Redesigning a nanobody against a Streptomyces aminoacyl carrier protein

The target was an aminoacyl carrier protein, or possibly one domain of it, from an unclassified Streptomyces.

Target sequence: MPYRGSVDEIMRSVAEAVRHHSARADAPASLPDADAPLKEAGLDSLALVGLLSHLEEHFAVFFPDRMLTRETFHSVRTVAEAVRELRGEG

The binder was a nanobody of 124 residues, starting from this sequence: QVQLVESGGGLVQPGGSLRLSCAASGFTVSDYRVGWFRQDPGKEREFVAALPWSGDYAAYADSVKGRFTISRDNAKNTLYLQMNNPKPEDTAVYYCARLDPRVVDGLFGPKNYWGQGTQVTVSS

Predicted complex (target, then binder):
Amino acid sequence: MPYRGSVDEIMRSVAEAVRHHSARADAPASLPDADAPLKEAGLDSLALVGLLSHLEEHFAVFFPDRMLTRETFHSVRTVAEAVRELRGEG
Amino acid sequence: QVQLVESGGGLVQPGGSLRLSCAASGFTVSDYRVGWFRQDPGKEREFVAALPWSGDYAAYADSVKGRFTISRDNAKNTLYLQMNNPKPEDTAVYYCARLDPRVVDGLFGPKNYWGQGTQVTVSS
Repeated sequence: MPYRGSVDEIMRSVAEAVRHHSARADAPASLPDADAPLKEAGLDSLALVGLLSHLEEHFAVFFPDRMLTRETFHSVRTVAEAVRELRGEG
Repeated sequence: QVQLVESGGGLVQPGGSLRLSCAASGFTVSDYRVGWFRQDPGKEREFVAALPWSGDYAAYADSVKGRFTISRDNAKNTLYLQMNNPKPEDTAVYYCARLDPRVVDGLFGPKNYWGQGTQVTVSS
């Protein structure tokens, strides 16, 4: 039952979403590194909008316009931090 | 052409209820990220409630959770905000919106479509 990875549950779910929406030419088998820039993950404009939709549905949150920034969507870690803030989790 | 027309605003007593409507045309409400915002004069528009693309879960500002309900009627292509137990601080112009996040030059830049707004006044 317990998950054994070093990535917490929110970060793992974000990483899976990023992998899912990554460039189609070479779908990666492994999860992206938590601190790697998302711009290097092969996410084009449509994929980034799809990622946003995926995250809002999966976590039942709404990203306000102030969070729709390059800073928030810099890496898996920064997205996960934003999700944690939106869910009110300490 | 995308159009959003709000209606149903007016004067309401604290503890009463009011339902706002947003008739949409030029797009199908169930296919888009949609929501309600409100604005006091001289302030930025404040998020109230939204439906993600799926519509299976609604998101709310903390100040309205448990009192307001966002919903839609796909047959009427209309978005609703049910305002129960309103408080004087809920007094504002309410706007419905289609919330289109876009990526231009590697940046998210929401291109939102707004209605004209409907005034809600909560008397004391």

The site spanned helices and loops of the target, mixing hydrophobic residues such as Leu52, Phe62 and Leu68 with the acidic Glu56, Glu57 and Asp65. The nanobody met it with its three binding loops, CDR1 to CDR3, and part of its framework. Numbering here runs sequentially along each chain. All structures and effects on binding came from computer prediction, not laboratory measurement. Each mutant was built from, and compared with, the best design so far, called the parent sequence.

The first mutant combined Tyr57Lys in CDR2 with Val103His in CDR3. Tyr57 had rested on the target's Ala60, and Val103 on its Ser45 and Leu48. So changed, the binder was predicted to bind less readily. No reliable pose emerged. Both substitutions brought polar groups to largely nonpolar contacts, and either could have been responsible.

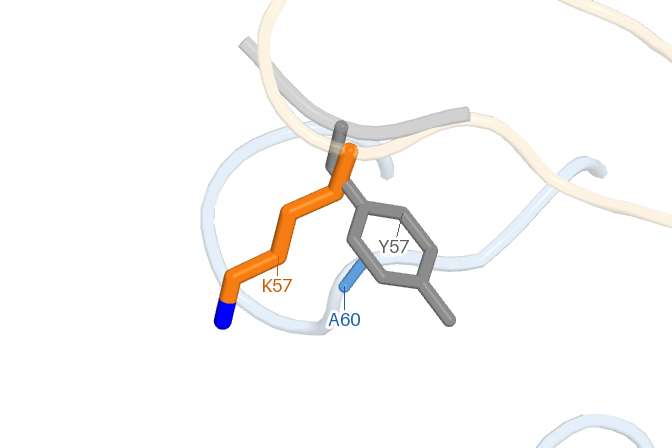
Tyr57Lys overlaid on the parent pose near target Ala60, with the old side chain gray, the new one orange and the target blue. In every panel, a dashed line is a polar contact in that particular model; the text goes by what most predictions agree on, which may be fewer bonds.

Next came Arg33His in CDR1 and Trp53His in CDR2. On the target, Arg33 had formed a salt bridge with Glu56, leaned on Phe62 and hydrogen-bonded to the Phe63 backbone, while Trp53 had covered Leu52 and Ser53. Predicted binding suffered, and the binder could not be placed with confidence. Histidine, shorter and mostly neutral, was probably a poor stand-in for arginine, though the two effects were not separated.

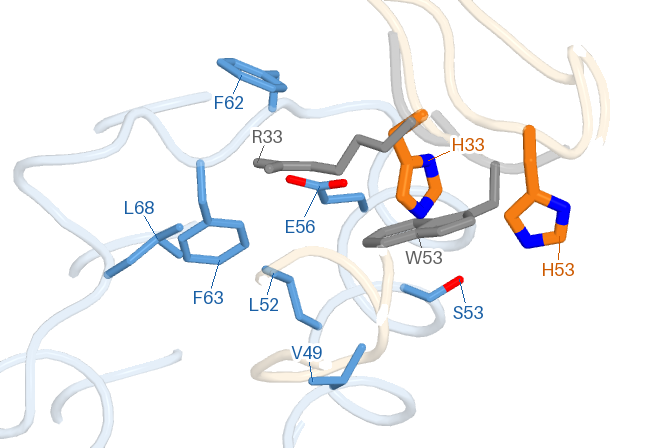
Arg33His and Trp53His overlaid on the parent pose, near target Leu52, Ser53, Glu56 and Phe62.

The binder was then altered by Ala59Arg in CDR2 and Asn112Lys in CDR3. Ala59 had grazed the target's Phe62, and Asn112 had hydrogen-bonded to its Asp65. The modelled grip loosened, leaving no dependable pose. Positive charge might seem suited to an acidic site, but one or both long side chains may have lacked room.

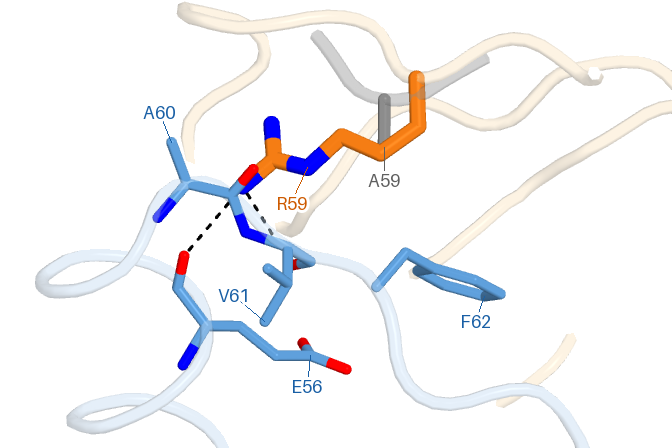
Ala59Arg beside target Glu56, Ala60, Val61 and Phe62.

Another mutant paired Tyr57Arg with Gly106Phe in CDR3. The tyrosine had touched the target's Ala60, and the glycine backbone had hydrogen-bonded to its Arg70. For this binder, the pair hindered predicted binding, and the arrangement of the complex was uncertain. Position 57 may have disfavored positive charge, or phenylalanine may have distorted a turn that relied on glycine.

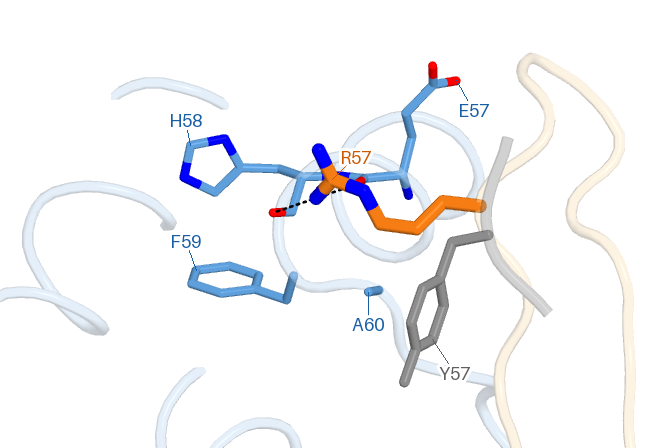
Tyr57Arg beside target Glu57, His58, Phe59 and Ala60.

Trp53His returned, now with Pro110Phe in CDR3. Trp53 had lain against the target's Leu52 and Ser53, and Pro110 against its Asp65 and Leu68. With both substitutions, the binder was predicted to hold less firmly. There was no trustworthy pose to inspect. Losing proline's rigidity could have unsettled CDR3, but the histidine could also have contributed.

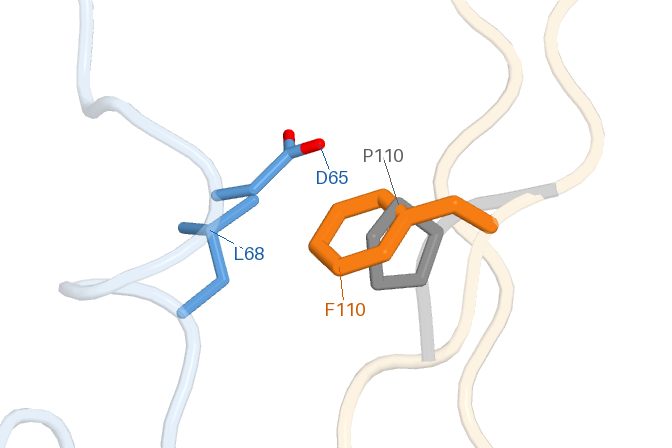
Pro110Phe beside target Asp65 and Leu68.

Arg33Phe was tried alone, replacing the arginine that reached the target's Glu56, Phe62 and Phe63. This mutant was expected to bind less readily, and its position on the target was unresolved. An aromatic ring can pack against another, but it supplies neither a salt bridge nor a conventional hydrogen bond, which likely mattered here.

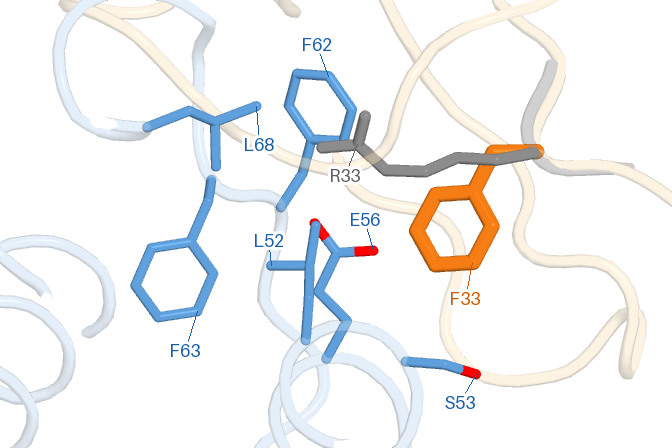
Arg33Phe overlaid on the parent pose, near target Glu56, Phe62 and Phe63.

Arg33Lys put a different positive residue at the same junction of target Glu56, Phe62 and Phe63. Computed binding suffered, again without a convincing pose. Charge alone was apparently insufficient. Arginine's longer reach and forked guanidinium group probably let it engage an acid and a backbone carbonyl at once.

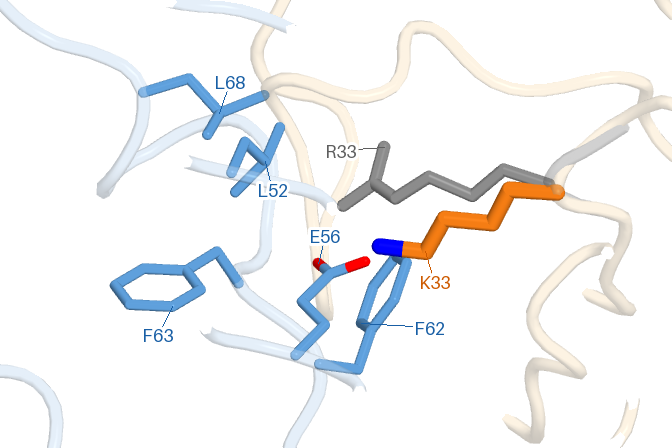
Arg33Lys overlaid on the parent pose, near target Glu56, Phe62 and Phe63.

CDR3 was next altered by Pro101Val, where the proline had sat against the target's Leu52. The predicted grip tightened, and this mutant became the parent sequence. Val101 met target Val49, the binder's Gly106 backbone bonded to target Ser45, and its Phe108 reached target Thr69. Meanwhile, binder Val103, Leu107 and Phe108 lost their respective contacts with target Leu48, Arg70 and Leu52. Valine may have let the loop resettle while keeping the position hydrophobic.

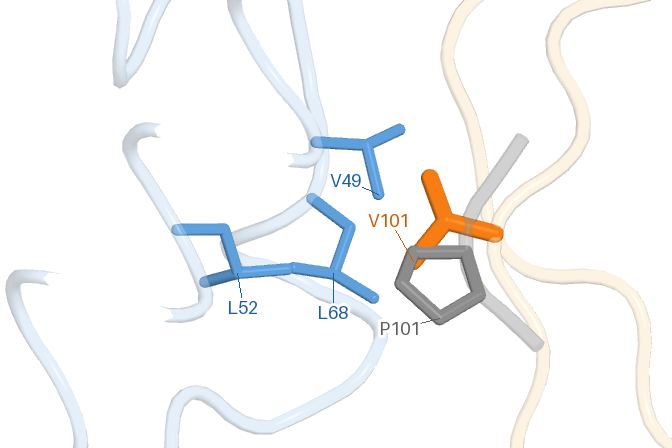
Pro101Val beside target Val49, Leu52 and Leu68.

Tyr57Ile replaced a ring that now lay on the target's Ala60 and Val61. The substitution helped predicted binding and was carried forward. Ile57 packed against target Glu57 and Ala60, while the binder's framework Phe37 gained target Phe62 and its Ala59 gained target Val61. In CDR3, Val101 moved from target Val49 to Leu52, and the recent contacts with target Ser45 and Thr69 disappeared. A compact, nonpolar side chain plausibly seated CDR2 better than tyrosine or the long, charged alternatives.

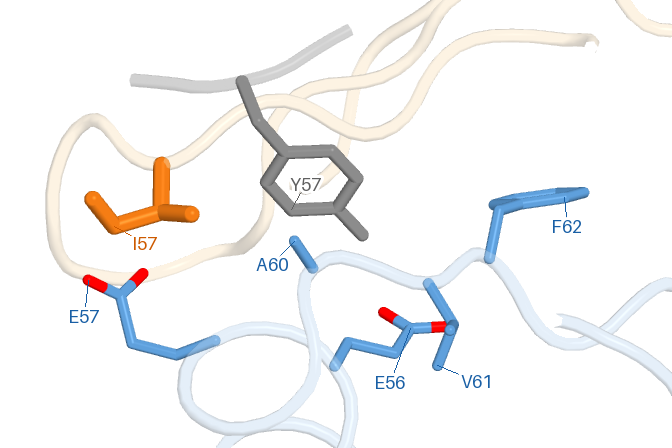
Tyr57Ile beside target Glu57, Ala60 and Val61.

Trp53Pro and Ser54Gly changed adjacent CDR2 residues. Trp53 had spread over the target's Val49, Leu52 and Ser53, whereas Ser54 only brushed its Glu57. With this pair, the binder held more firmly in the prediction, and both joined the parent sequence. Pro53 scarcely reached target Ser53 and Gly54 had no lasting contact, but neighboring Pro52 now pressed on target Glu57. Proline followed by glycine often favors a tight turn, so loop shape may have outweighed the lost tryptophan surface.

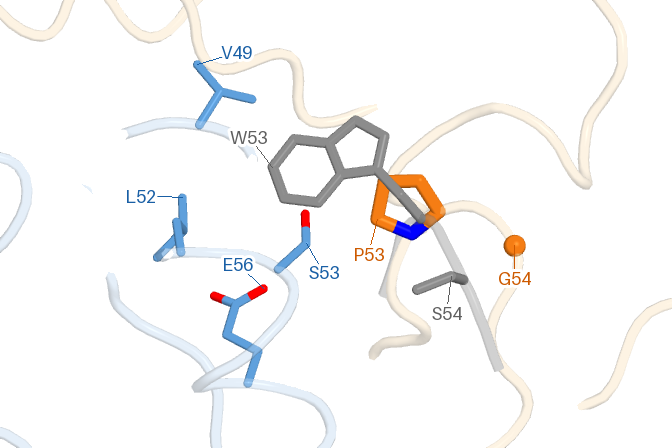
Trp53Pro and Ser54Gly near target Val49, Leu52, Ser53 and Glu56.

Pro52Ala then replaced the CDR2 proline lying against the target's Glu57. The resulting binder was predicted to bind far less readily. Ala52 made no stable contact, and over in CDR3, Val101 lost target Leu68 and Val103 lost a backbone hydrogen bond to target Ser45. These distant effects suggested that the proline helped position the whole binder.

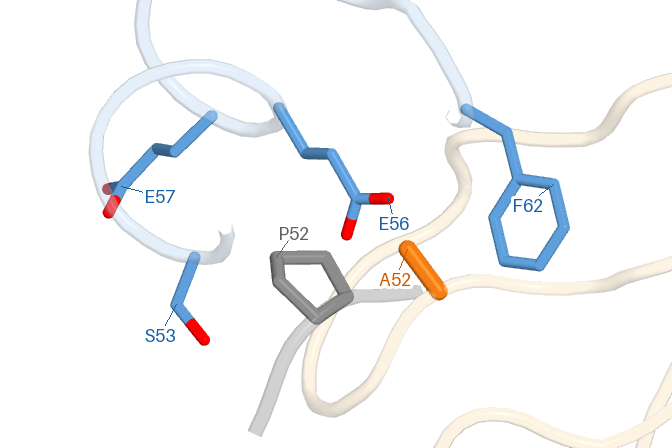
Pro52Ala near target Ser53, Glu56, Glu57 and Phe62.

Pro53Gly came with Val104Ile in CDR3. The old residues had only skimmed the target, at Ser53 and Ser45 respectively. Predicted binding was essentially unaffected, and the parent sequence stayed. Gly53 remained marginal, Ile104 found no consistent partner, and binder Arg33 added packing against target Glu56. Both changed positions seemed peripheral enough to tolerate these swaps.

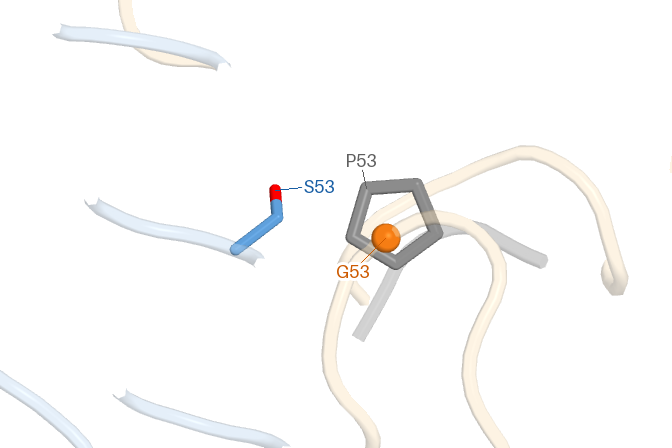
Pro53Gly beside target Ser53.

The binder was next altered by Leu99Arg, at a CDR3 leucine that had rested on the target's Phe62. Its computed grip loosened. Yet Arg99 kept that contact, formed a salt bridge with target Glu56 and bonded to the target's Phe63 backbone. Binder Arg33 lost its own bond to that backbone, bonding instead to that of target Val61 and packing against Glu56. The binder's Phe108 regained target Leu52, but its Ala59 and Val101 lost target Phe62 and Leu68, respectively. The second arginine probably competed for a role already filled.

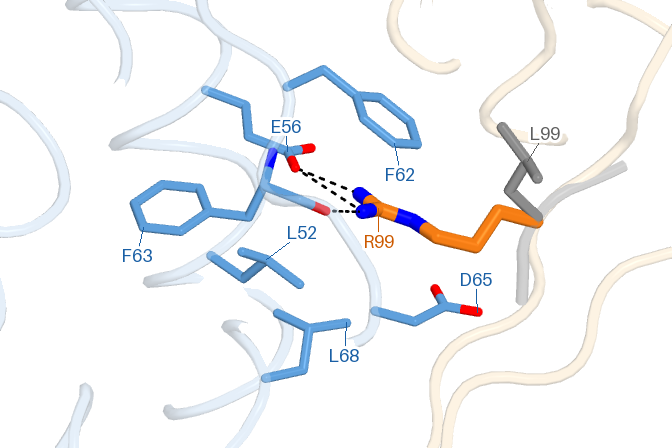
Leu99Arg beside target Glu56, Phe62 and Phe63.

Gly55Ser in CDR2 was combined with Leu107Ile in CDR3. Gly55 had been just within reach of the target's Glu57, and Leu107 was again lying against its Arg70. Together they helped predicted binding, and both were kept. Ser55 packed against and hydrogen-bonded to target Glu57, while Ile107 made only glancing contact with target Arg70. Binder Pro52 also gained target Glu56, and the binder's Asp105 backbone bonded to target Ser45. The serine hydroxyl offered a plausible explanation, although neither substitution was tested alone.

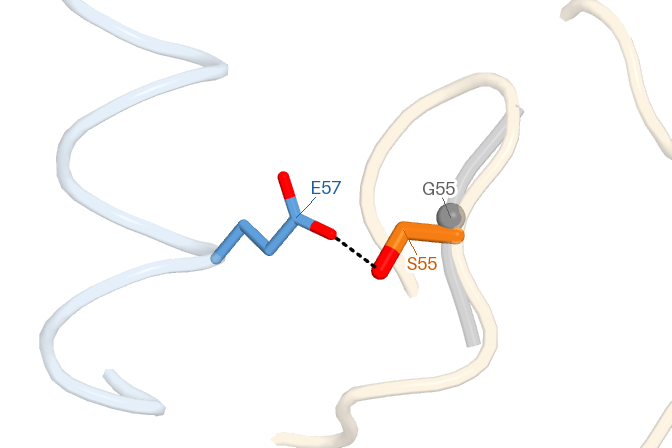
Gly55Ser beside target Glu57.

Arg33Phe reappeared in this background, alongside Val104Ile. Arg33 still engaged the target's Glu56, Phe62 and Phe63, while Val104 lightly touched its Ser45. With these substitutions, the binder was predicted to hold far less firmly, and no credible pose remained. Losing arginine was the likelier cause, since Arg33Phe had been unfavorable alone and Val104Ile had been tolerated in another pair.

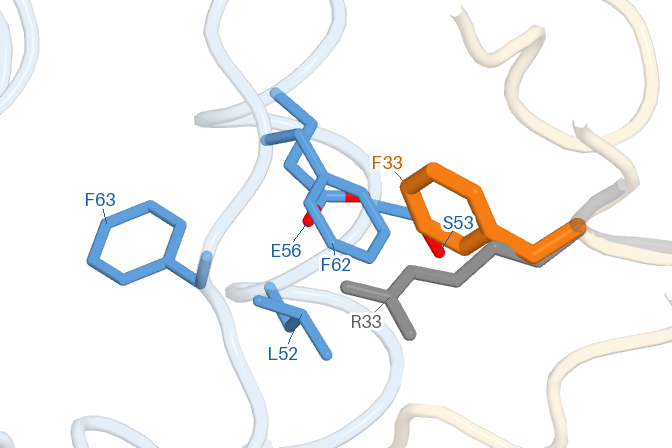
Arg33Phe overlaid on the parent pose, near target Leu52, Glu56, Phe62 and Phe63.

Ala50Trp in CDR2 was paired with Phe108Val in CDR3. Ala50 had sat against the target's Phe62, and Phe108 against its Leu68, Thr69 and Phe73. This mutant was expected to bind far less readily and could not be reliably placed. Tryptophan may have crowded the target's Phe62, valine may have left a hydrophobic patch uncovered, or both.

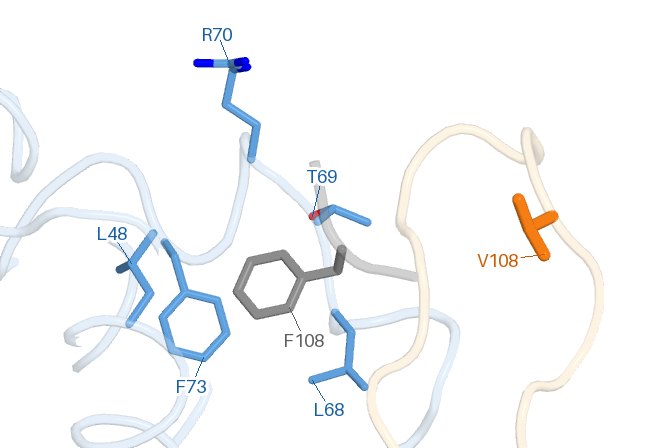
Phe108Val overlaid on the parent pose, near target Leu68, Thr69 and Phe73.

The best design carried Trp53Pro, Ser54Gly, Gly55Ser, Tyr57Ile, Pro101Val and Leu107Ile. Its predicted binding was far better than that of the starting nanobody, and its interface was modelled with confidence.

Final sequence: QVQLVESGGGLVQPGGSLRLSCAASGFTVSDYRVGWFRQDPGKEREFVAALPPGSDIAAYADSVKGRFTISRDNAKNTLYLQMNNPKPEDTAVYYCARLDVRVVDGIFGPKNYWGQGTQVTVSS

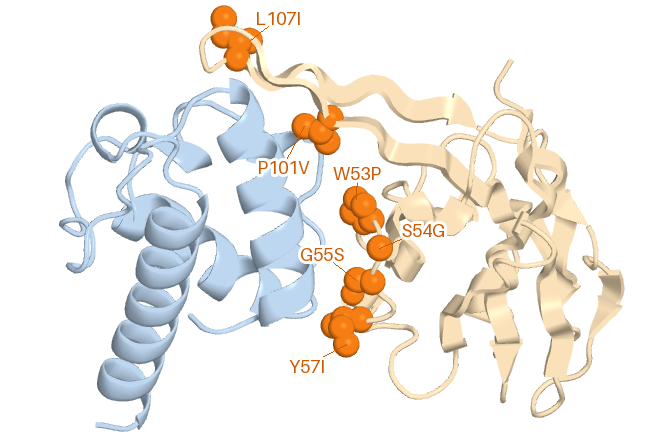
The final complex, with the target pale blue, the binder pale orange and the side chains that differ from the start as orange spheres.

The predictions favored a binder that surrounded the target's Phe62 with nonpolar side chains, supplied here by Phe37, Phe47, Ala50, Ala59 and Leu99. Beside them, they favored arginine specifically at binder position 33, linking target Glu56 and the Phe63 backbone. CDR2 fared best with Pro52, a compact turn at 53 and 54, Ser55 and the hydrophobic Ile57, arranged around target Glu57. In CDR3, Val101, Val103 and the aromatic Phe108 covered the target's Leu48, Val49, Leu52, Leu68 and Phe73. Backbone groups of that loop bonded to target Ser45 and Arg70, and its Pro110 and Asn112 met target Asp65.

The predictions argued against replacing the binder's Arg33 or Pro52, and against adding positive charge merely because the site was acidic: every mutant with lysine or arginine at binder position 57, 59, 99 or 112 fared worse, though only Leu99Arg was isolated. Bulky aromatics at binder positions 50, 106 and 110, histidine at 53 or 103, and a smaller residue at 108 also looked unfavorable, on the weaker evidence of paired substitutions.